# Fitting a nanobody to a WD40 repeat protein

The surface this nanobody covers is mostly β-strand, with valine and leucine among glutamines and a lysine on an adjoining loop. It belongs to a WD40 repeat domain-containing protein from Streptomyces sp. ISL-11.

Target, possibly a single domain: MAAVAGIKGDVSVHDVASGRVLQTVPFGGERVEDLFLSEDGRSLYLVGAARTFARWDIGARRFRWRSDGAGARHVQVSADGRKVVTLASDGTVTQWGRSTGTG

Starting nanobody: QVQLVEYGGGSVQAGGYLRLSCVASGSTSSIFWEGWYRQAPGKERELVASIFLGTNTYYADSVKGRFTISRDNAKNTVYLQMNSLKPEDTAVYYCAALSEGDYSRLYWGQGTQVTVSS

All structures and outcomes here are computed, not measured. Numbering is sequential along each chain, and residues are the binder's unless marked as the target's. The starting nanobody is our first lead.

## Round 1

We change F to S at position 32, F to Y at 52, S to L at 104 and L to Y at 106. F32 (CDR1) rests on target K83 and Q95, and F52 (CDR2) covers target Q76, V77, S78, K83 and V85. In CDR3, L106 meets target V93, while S104 lacks steady contact.

Under these mutations, predicted affinity moves sharply downward. No reliable pose emerges to explain why, and the lead stays.

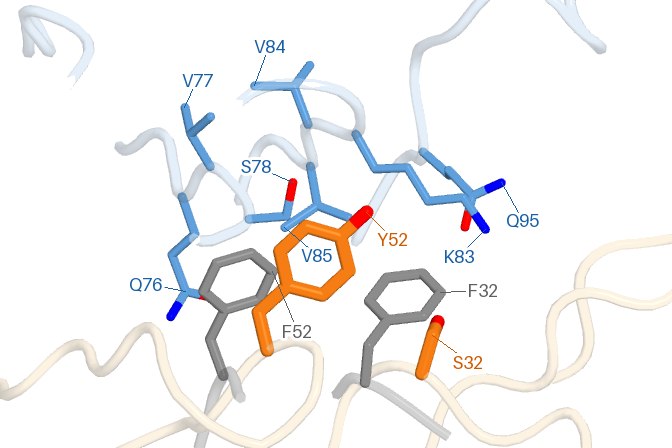
F to Y at 52 and F to S at 32 near target Q76, K83 and Q95, with old side chains gray, new ones orange and target residues blue. Only one of the repeated predictions is pictured each time, with dashes for its possible hydrogen bonds; the discussion ignores those that don't recur across predictions.

## Round 2

We change F to S at position 52 and L to T at 53, both of which touch target S78.

Think of this pair as a predicted downgrade, which we drop. The pose is uncertain, but losing hydrophobic surface may be costly.

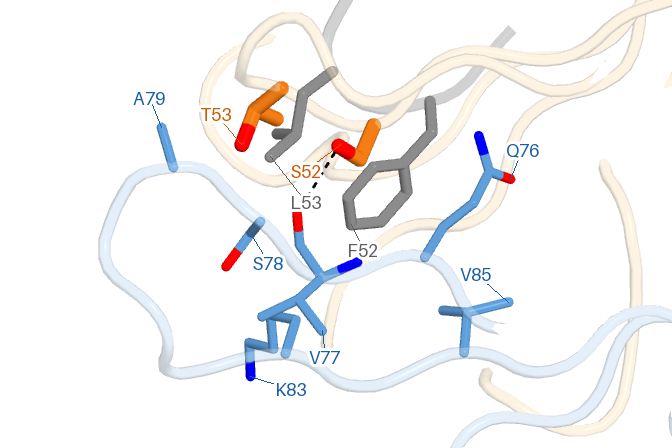
F to S at 52 and L to T at 53, near target Q76, V77 and S78.

## Round 3

We change F to P at position 32, beside target K83 and Q95, and L to M at 98, a CDR3 contact with target V93.

Predicted affinity class: severely compromised, so the lead stands. Proline may distort CDR1, though there is no dependable pose to check.

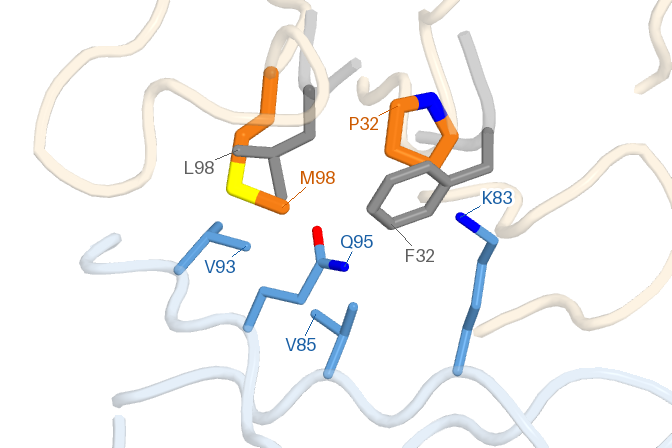
L to M at 98 and F to P at 32, near target K83, V93 and Q95.

## Round 4

F to P at position 32 returns, with L to Y at 106, where leucine touches target V93.

The pair seems to hurt modelled binding badly and is discarded. Placement is again uncertain. Proline is the shared suspect, but is never tested alone.

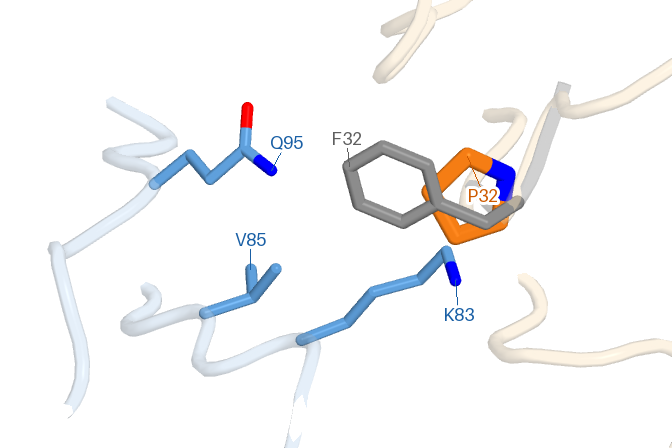
F to P at 32, overlaid on the earlier pose, near target K83, V85 and Q95.

## Round 5

We change F to S at position 32 and E to W at 100 in CDR3. Both old residues meet target K83, E100 through a salt bridge.

Predicted affinity moves downward, and the lead stays. W100 lies against target K83 and Q95, while S32 loses steady contact. New hydrogen bonds elsewhere apparently cannot repay the lost ring and charge pair.

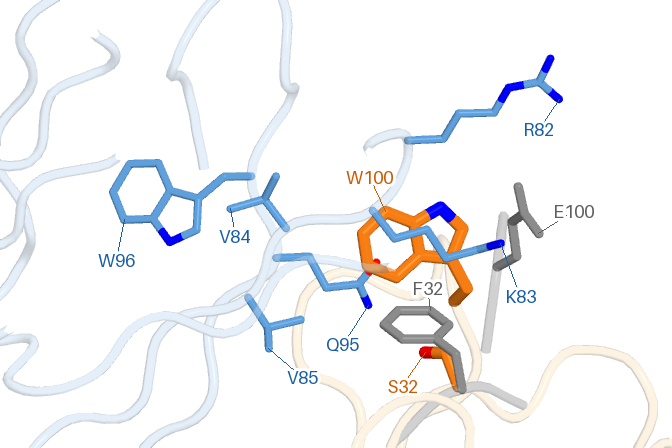
E to W at 100 and F to S at 32, near target K83 and Q95.

## Round 6

We change S to T at position 99, which grazes target Q95, and L to F at 106, against target V93.

Think of this as a large predicted downgrade, also dropped. Without a trustworthy pose, the cause is unknown.

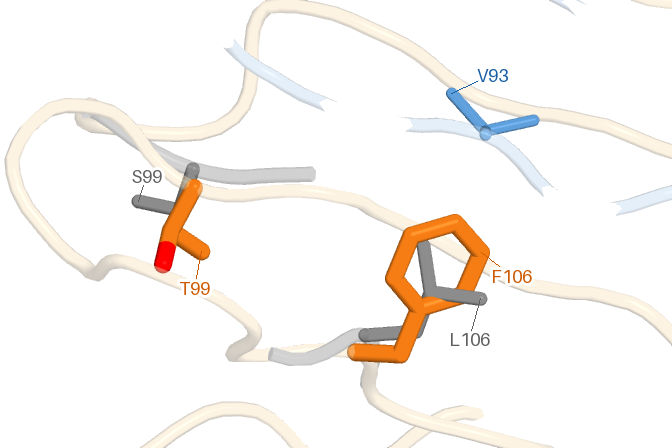
L to F at 106 and S to T at 99, with target V93.

## Round 7

We change E to D at position 100, the partner of target K83, and S to N at 104, which has no steady partner.

Predicted affinity class: improved, making this the current lead. D100 keeps the salt bridge and also presses against target K83, while N104 hydrogen-bonds to the backbone of target Q95. Either the shorter acid or the new amide could be responsible.

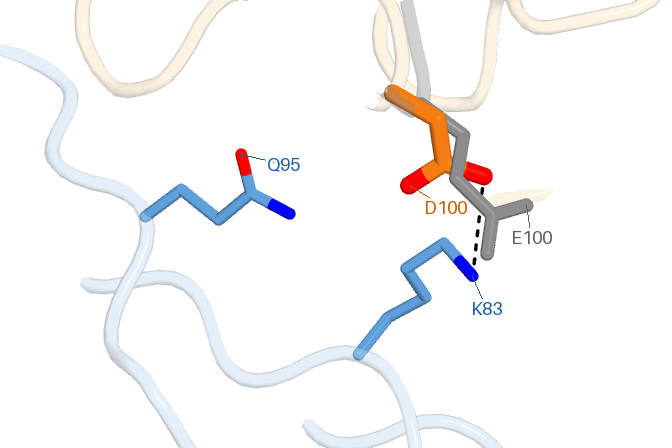
E to D at 100, near target K83 and Q95.

## Round 8

We change N to R at position 56 in CDR2 and Y to G at 103 in CDR3. N56 hydrogen-bonds to target Q76, and Y103 leans on target Q95.

The pair seems not to matter for predicted binding, so the lead stays. R56 touches target Q76 without the hydrogen bond, while the backbone of G103 gains one to target Q95. Gains and losses may cancel.

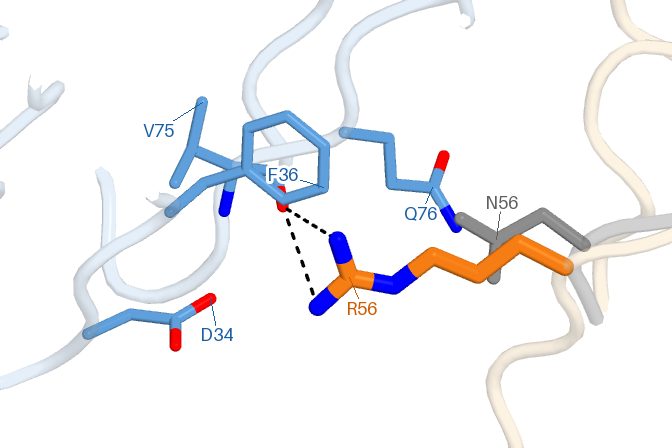
N to R at 56, near target F36 and Q76.

## Round 9

N to R at position 56 and Y to G at 103 return, with F to L at 52 and S to D at 99. F52 covers the patch around target V77, and S99 has no steady contact.

Under these mutations, predicted affinity moves upward, and all four are kept. L52 retains target Q76, V77 and S78, and R56 reaches target F36. Target Q76 hydrogen-bonds with W33, S50 and the R56 backbone, and target Q95 with the backbones of D99 and G103. This network plausibly outweighs L98 and L106 loosening from target V93.

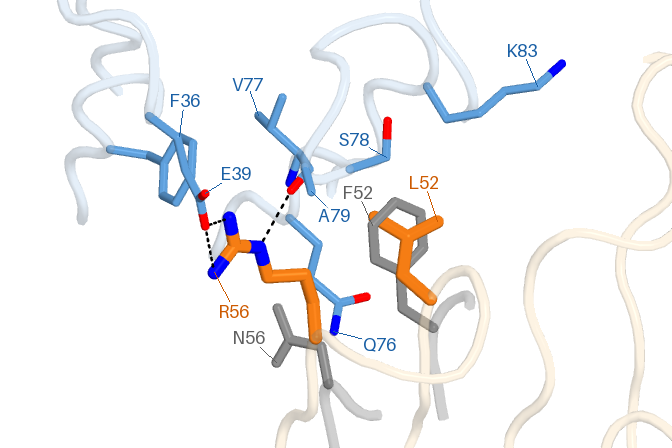
F to L at 52 and N to R at 56, near target F36, Q76 and S78.

## Round 10

We change L to S at position 52, L to F at 53, L to M at 98 and D to S at 99. L52 covers target Q76 to S78, L53 meets target K83, L98 grazes target V93 and Q95, and D99 bonds to target Q95.

Think of the set as a predicted downgrade, not kept. F53 fills the patch F52 once held, S52 bonds to target Q76, and M98 adds packing. However, three hydrogen bonds to target Q76 and one to target Q95 vanish, probably costing more.

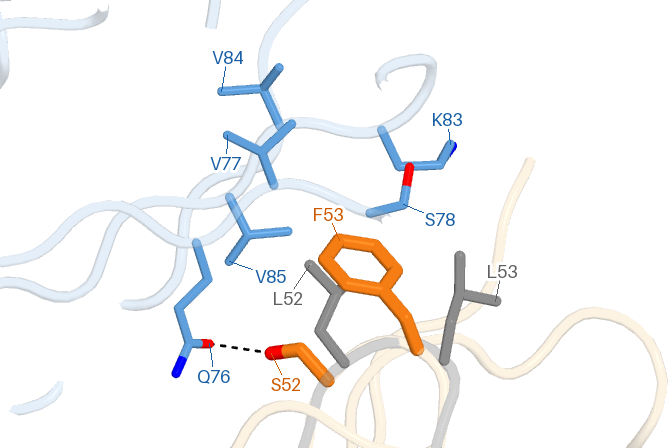
L to F at 53 and L to S at 52, near target Q76, K83 and V85.

## Round 11

We change G to N at position 101 and D to G at 102, CDR3 sites without steady target contact.

Predicted affinity class: improved, and both join the current lead. N101 stays free and G102 only brushes target Q95, so these contacts do not explain the gain.

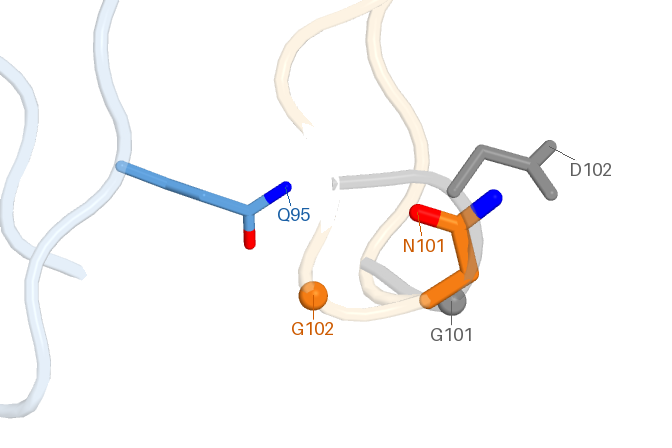
D to G at 102 and G to N at 101 near target Q95, with the old binder overlaid on the new pose.

## Round 12

We change W to Y at position 33 in CDR1 and T to N at 57 in CDR2. W33 covers target L87 and V93 and hydrogen-bonds to target Q76, which T57 grazes.

The pair seems to hurt predicted binding greatly and is dropped. N57 remains peripheral. Y33 keeps the packing but not the hydrogen bond, and CDR2 contacts shift, breaking a salt bridge between R56 and target E39. Tryptophan's indole may suit this site by supplying both a broad face and a well-placed donor.

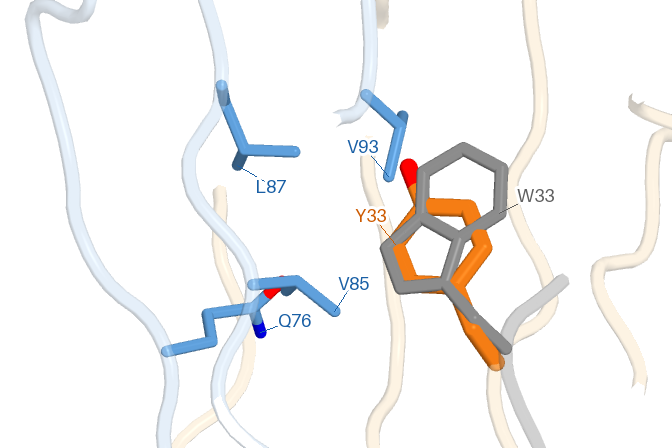
W to Y at 33, near target Q76, L87 and V93.

## Round 13

We change D to S at position 99, whose backbone bonds to target Q95, and D to G at 100, which pairs with target K83.

Predicted affinity moves downward, and the lead stays. Both new residues merely skim the target, so the lost hydrogen bond and salt bridge are likely causes.

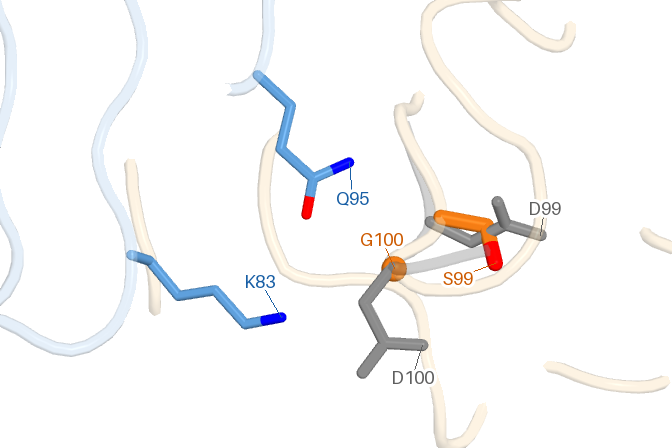
D to G at 100 and D to S at 99, near target K83 and Q95.

## Round 14

We change F to I at position 32 and R to E at 56. F32 now touches target K83, V85 and Q95, and R56 engages target F36, E39, Q76 and V77.

Think of this as roughly neutral for predicted binding, leaving the lead unchanged. I32 holds only target Q95. E56 faces the like charge of target E39 but keeps its backbone bond to target Q76. Extra packing by L52 and Y58 may compensate.

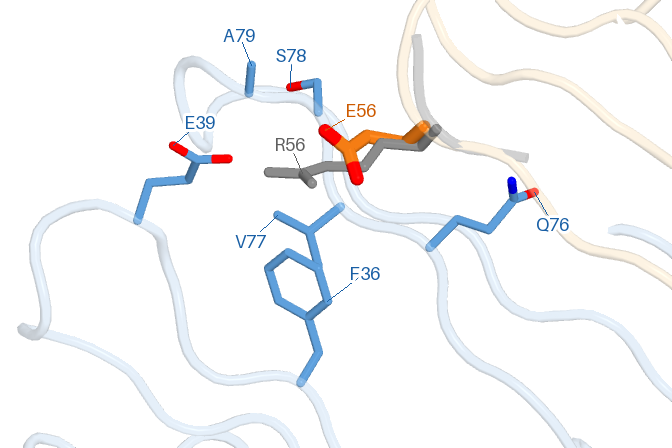
R to E at 56, near target F36, E39 and Q76.

## Round 15

We change L to V at both position 52, over target Q76 to S78, and position 98, now against target Q95.

Predicted affinity class: severely compromised, so neither is kept. Shorter, β-branched valine may fit poorly, but no reliable pose confirms this.

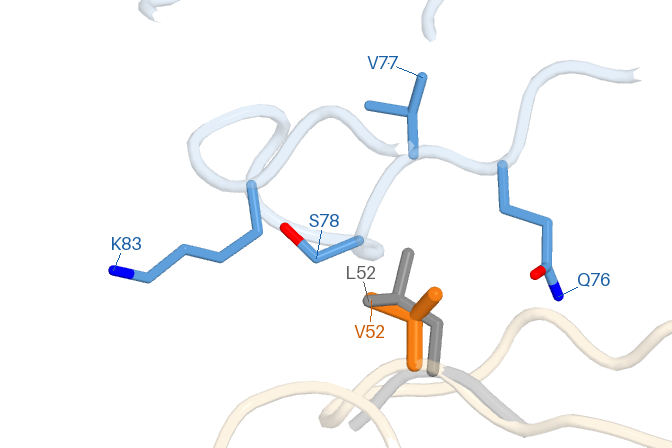
L to V at 52, near target Q76, V77 and S78.

## Round 16

We change R to L at position 56, the partner of target E39, and L to F at 98, beside target Q95.

The pair seems to hurt modelled binding badly and is discarded. The pose is unresolved, and lost charge alone seems insufficient, since glutamate at 56 is tolerated in round 14.

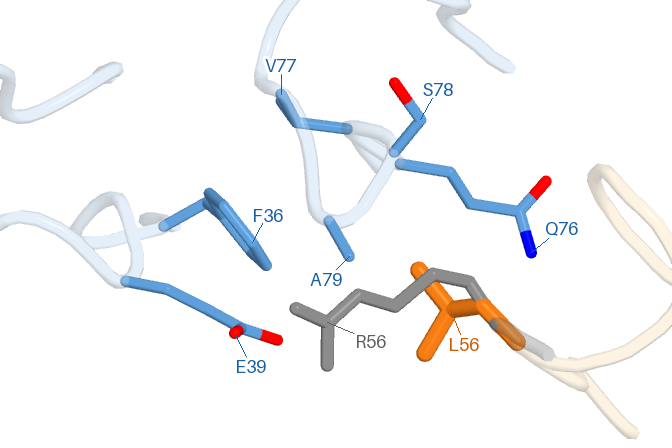
R to L at 56, near target F36, E39 and Q76.

## Round 17

We change F to L at position 32, R to T at 56, G to Y at 102 and N to S at 104. F32 and R56 start with the contacts given in round 14. G102 brushes target Q95, and N104 holds target T94 and Q95.

Under these mutations, predicted affinity moves downward, and the lead stays. Y102 gains target Q95, W96 and G97, but L32 loses target V85, T56 loses target F36 and E39, and S104 disengages. The backbone bonds from D99 and G103 to target Q95 also disappear, perhaps outweighing the gains.

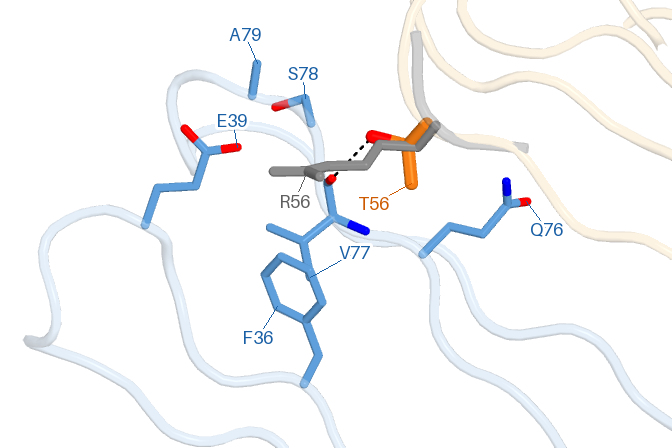
R to T at 56, near target E39, Q76 and V77.

## What this target wants

The best design comes from round 11 and is predicted to bind far better than the start, with a confidently modelled interface.

Final nanobody: QVQLVEYGGGSVQAGGYLRLSCVASGSTSSIFWEGWYRQAPGKERELVASILLGTRTYYADSVKGRFTISRDNAKNTVYLQMNSLKPEDTAVYYCAALDDNGGNRLYWGQGTQVTVSS

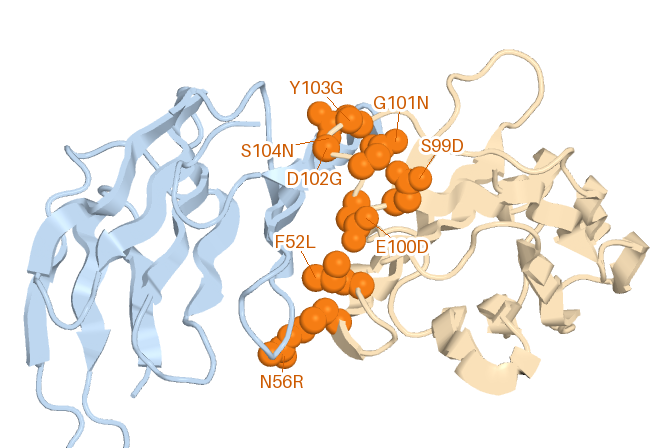
The final complex, with the target pale blue, the binder pale orange and mutated side chains as orange spheres.

Mutations always come in groups here, so single-position preferences are inferences. The predictions favor hydrophobic cover over the strands: F32 on target K83, V85 and Q95, W33 on target L87 and V93, and L52 on target Q76 to S78. The unmutated Y37, L47 and Y58 extend the footprint over target G91, L87 and H74.

They also favor hydrogen bonds around two glutamines. Target Q76 pairs with W33, S50 and the backbone at 56, and target Q95 with N104 and the binder backbone at 99 and 103. A short acid at 100 suits target K83, and N101 with G102 is favored for unclear reasons. Arginine at 56 complements target E39 but appears replaceable.

The predictions disfavor variants with serine or proline at 32, tyrosine at 33, serine, valine or tyrosine at 52, a replaced L98, no acid at 100, or an aromatic at 106. They also warn against adding packing at the expense of the polar network.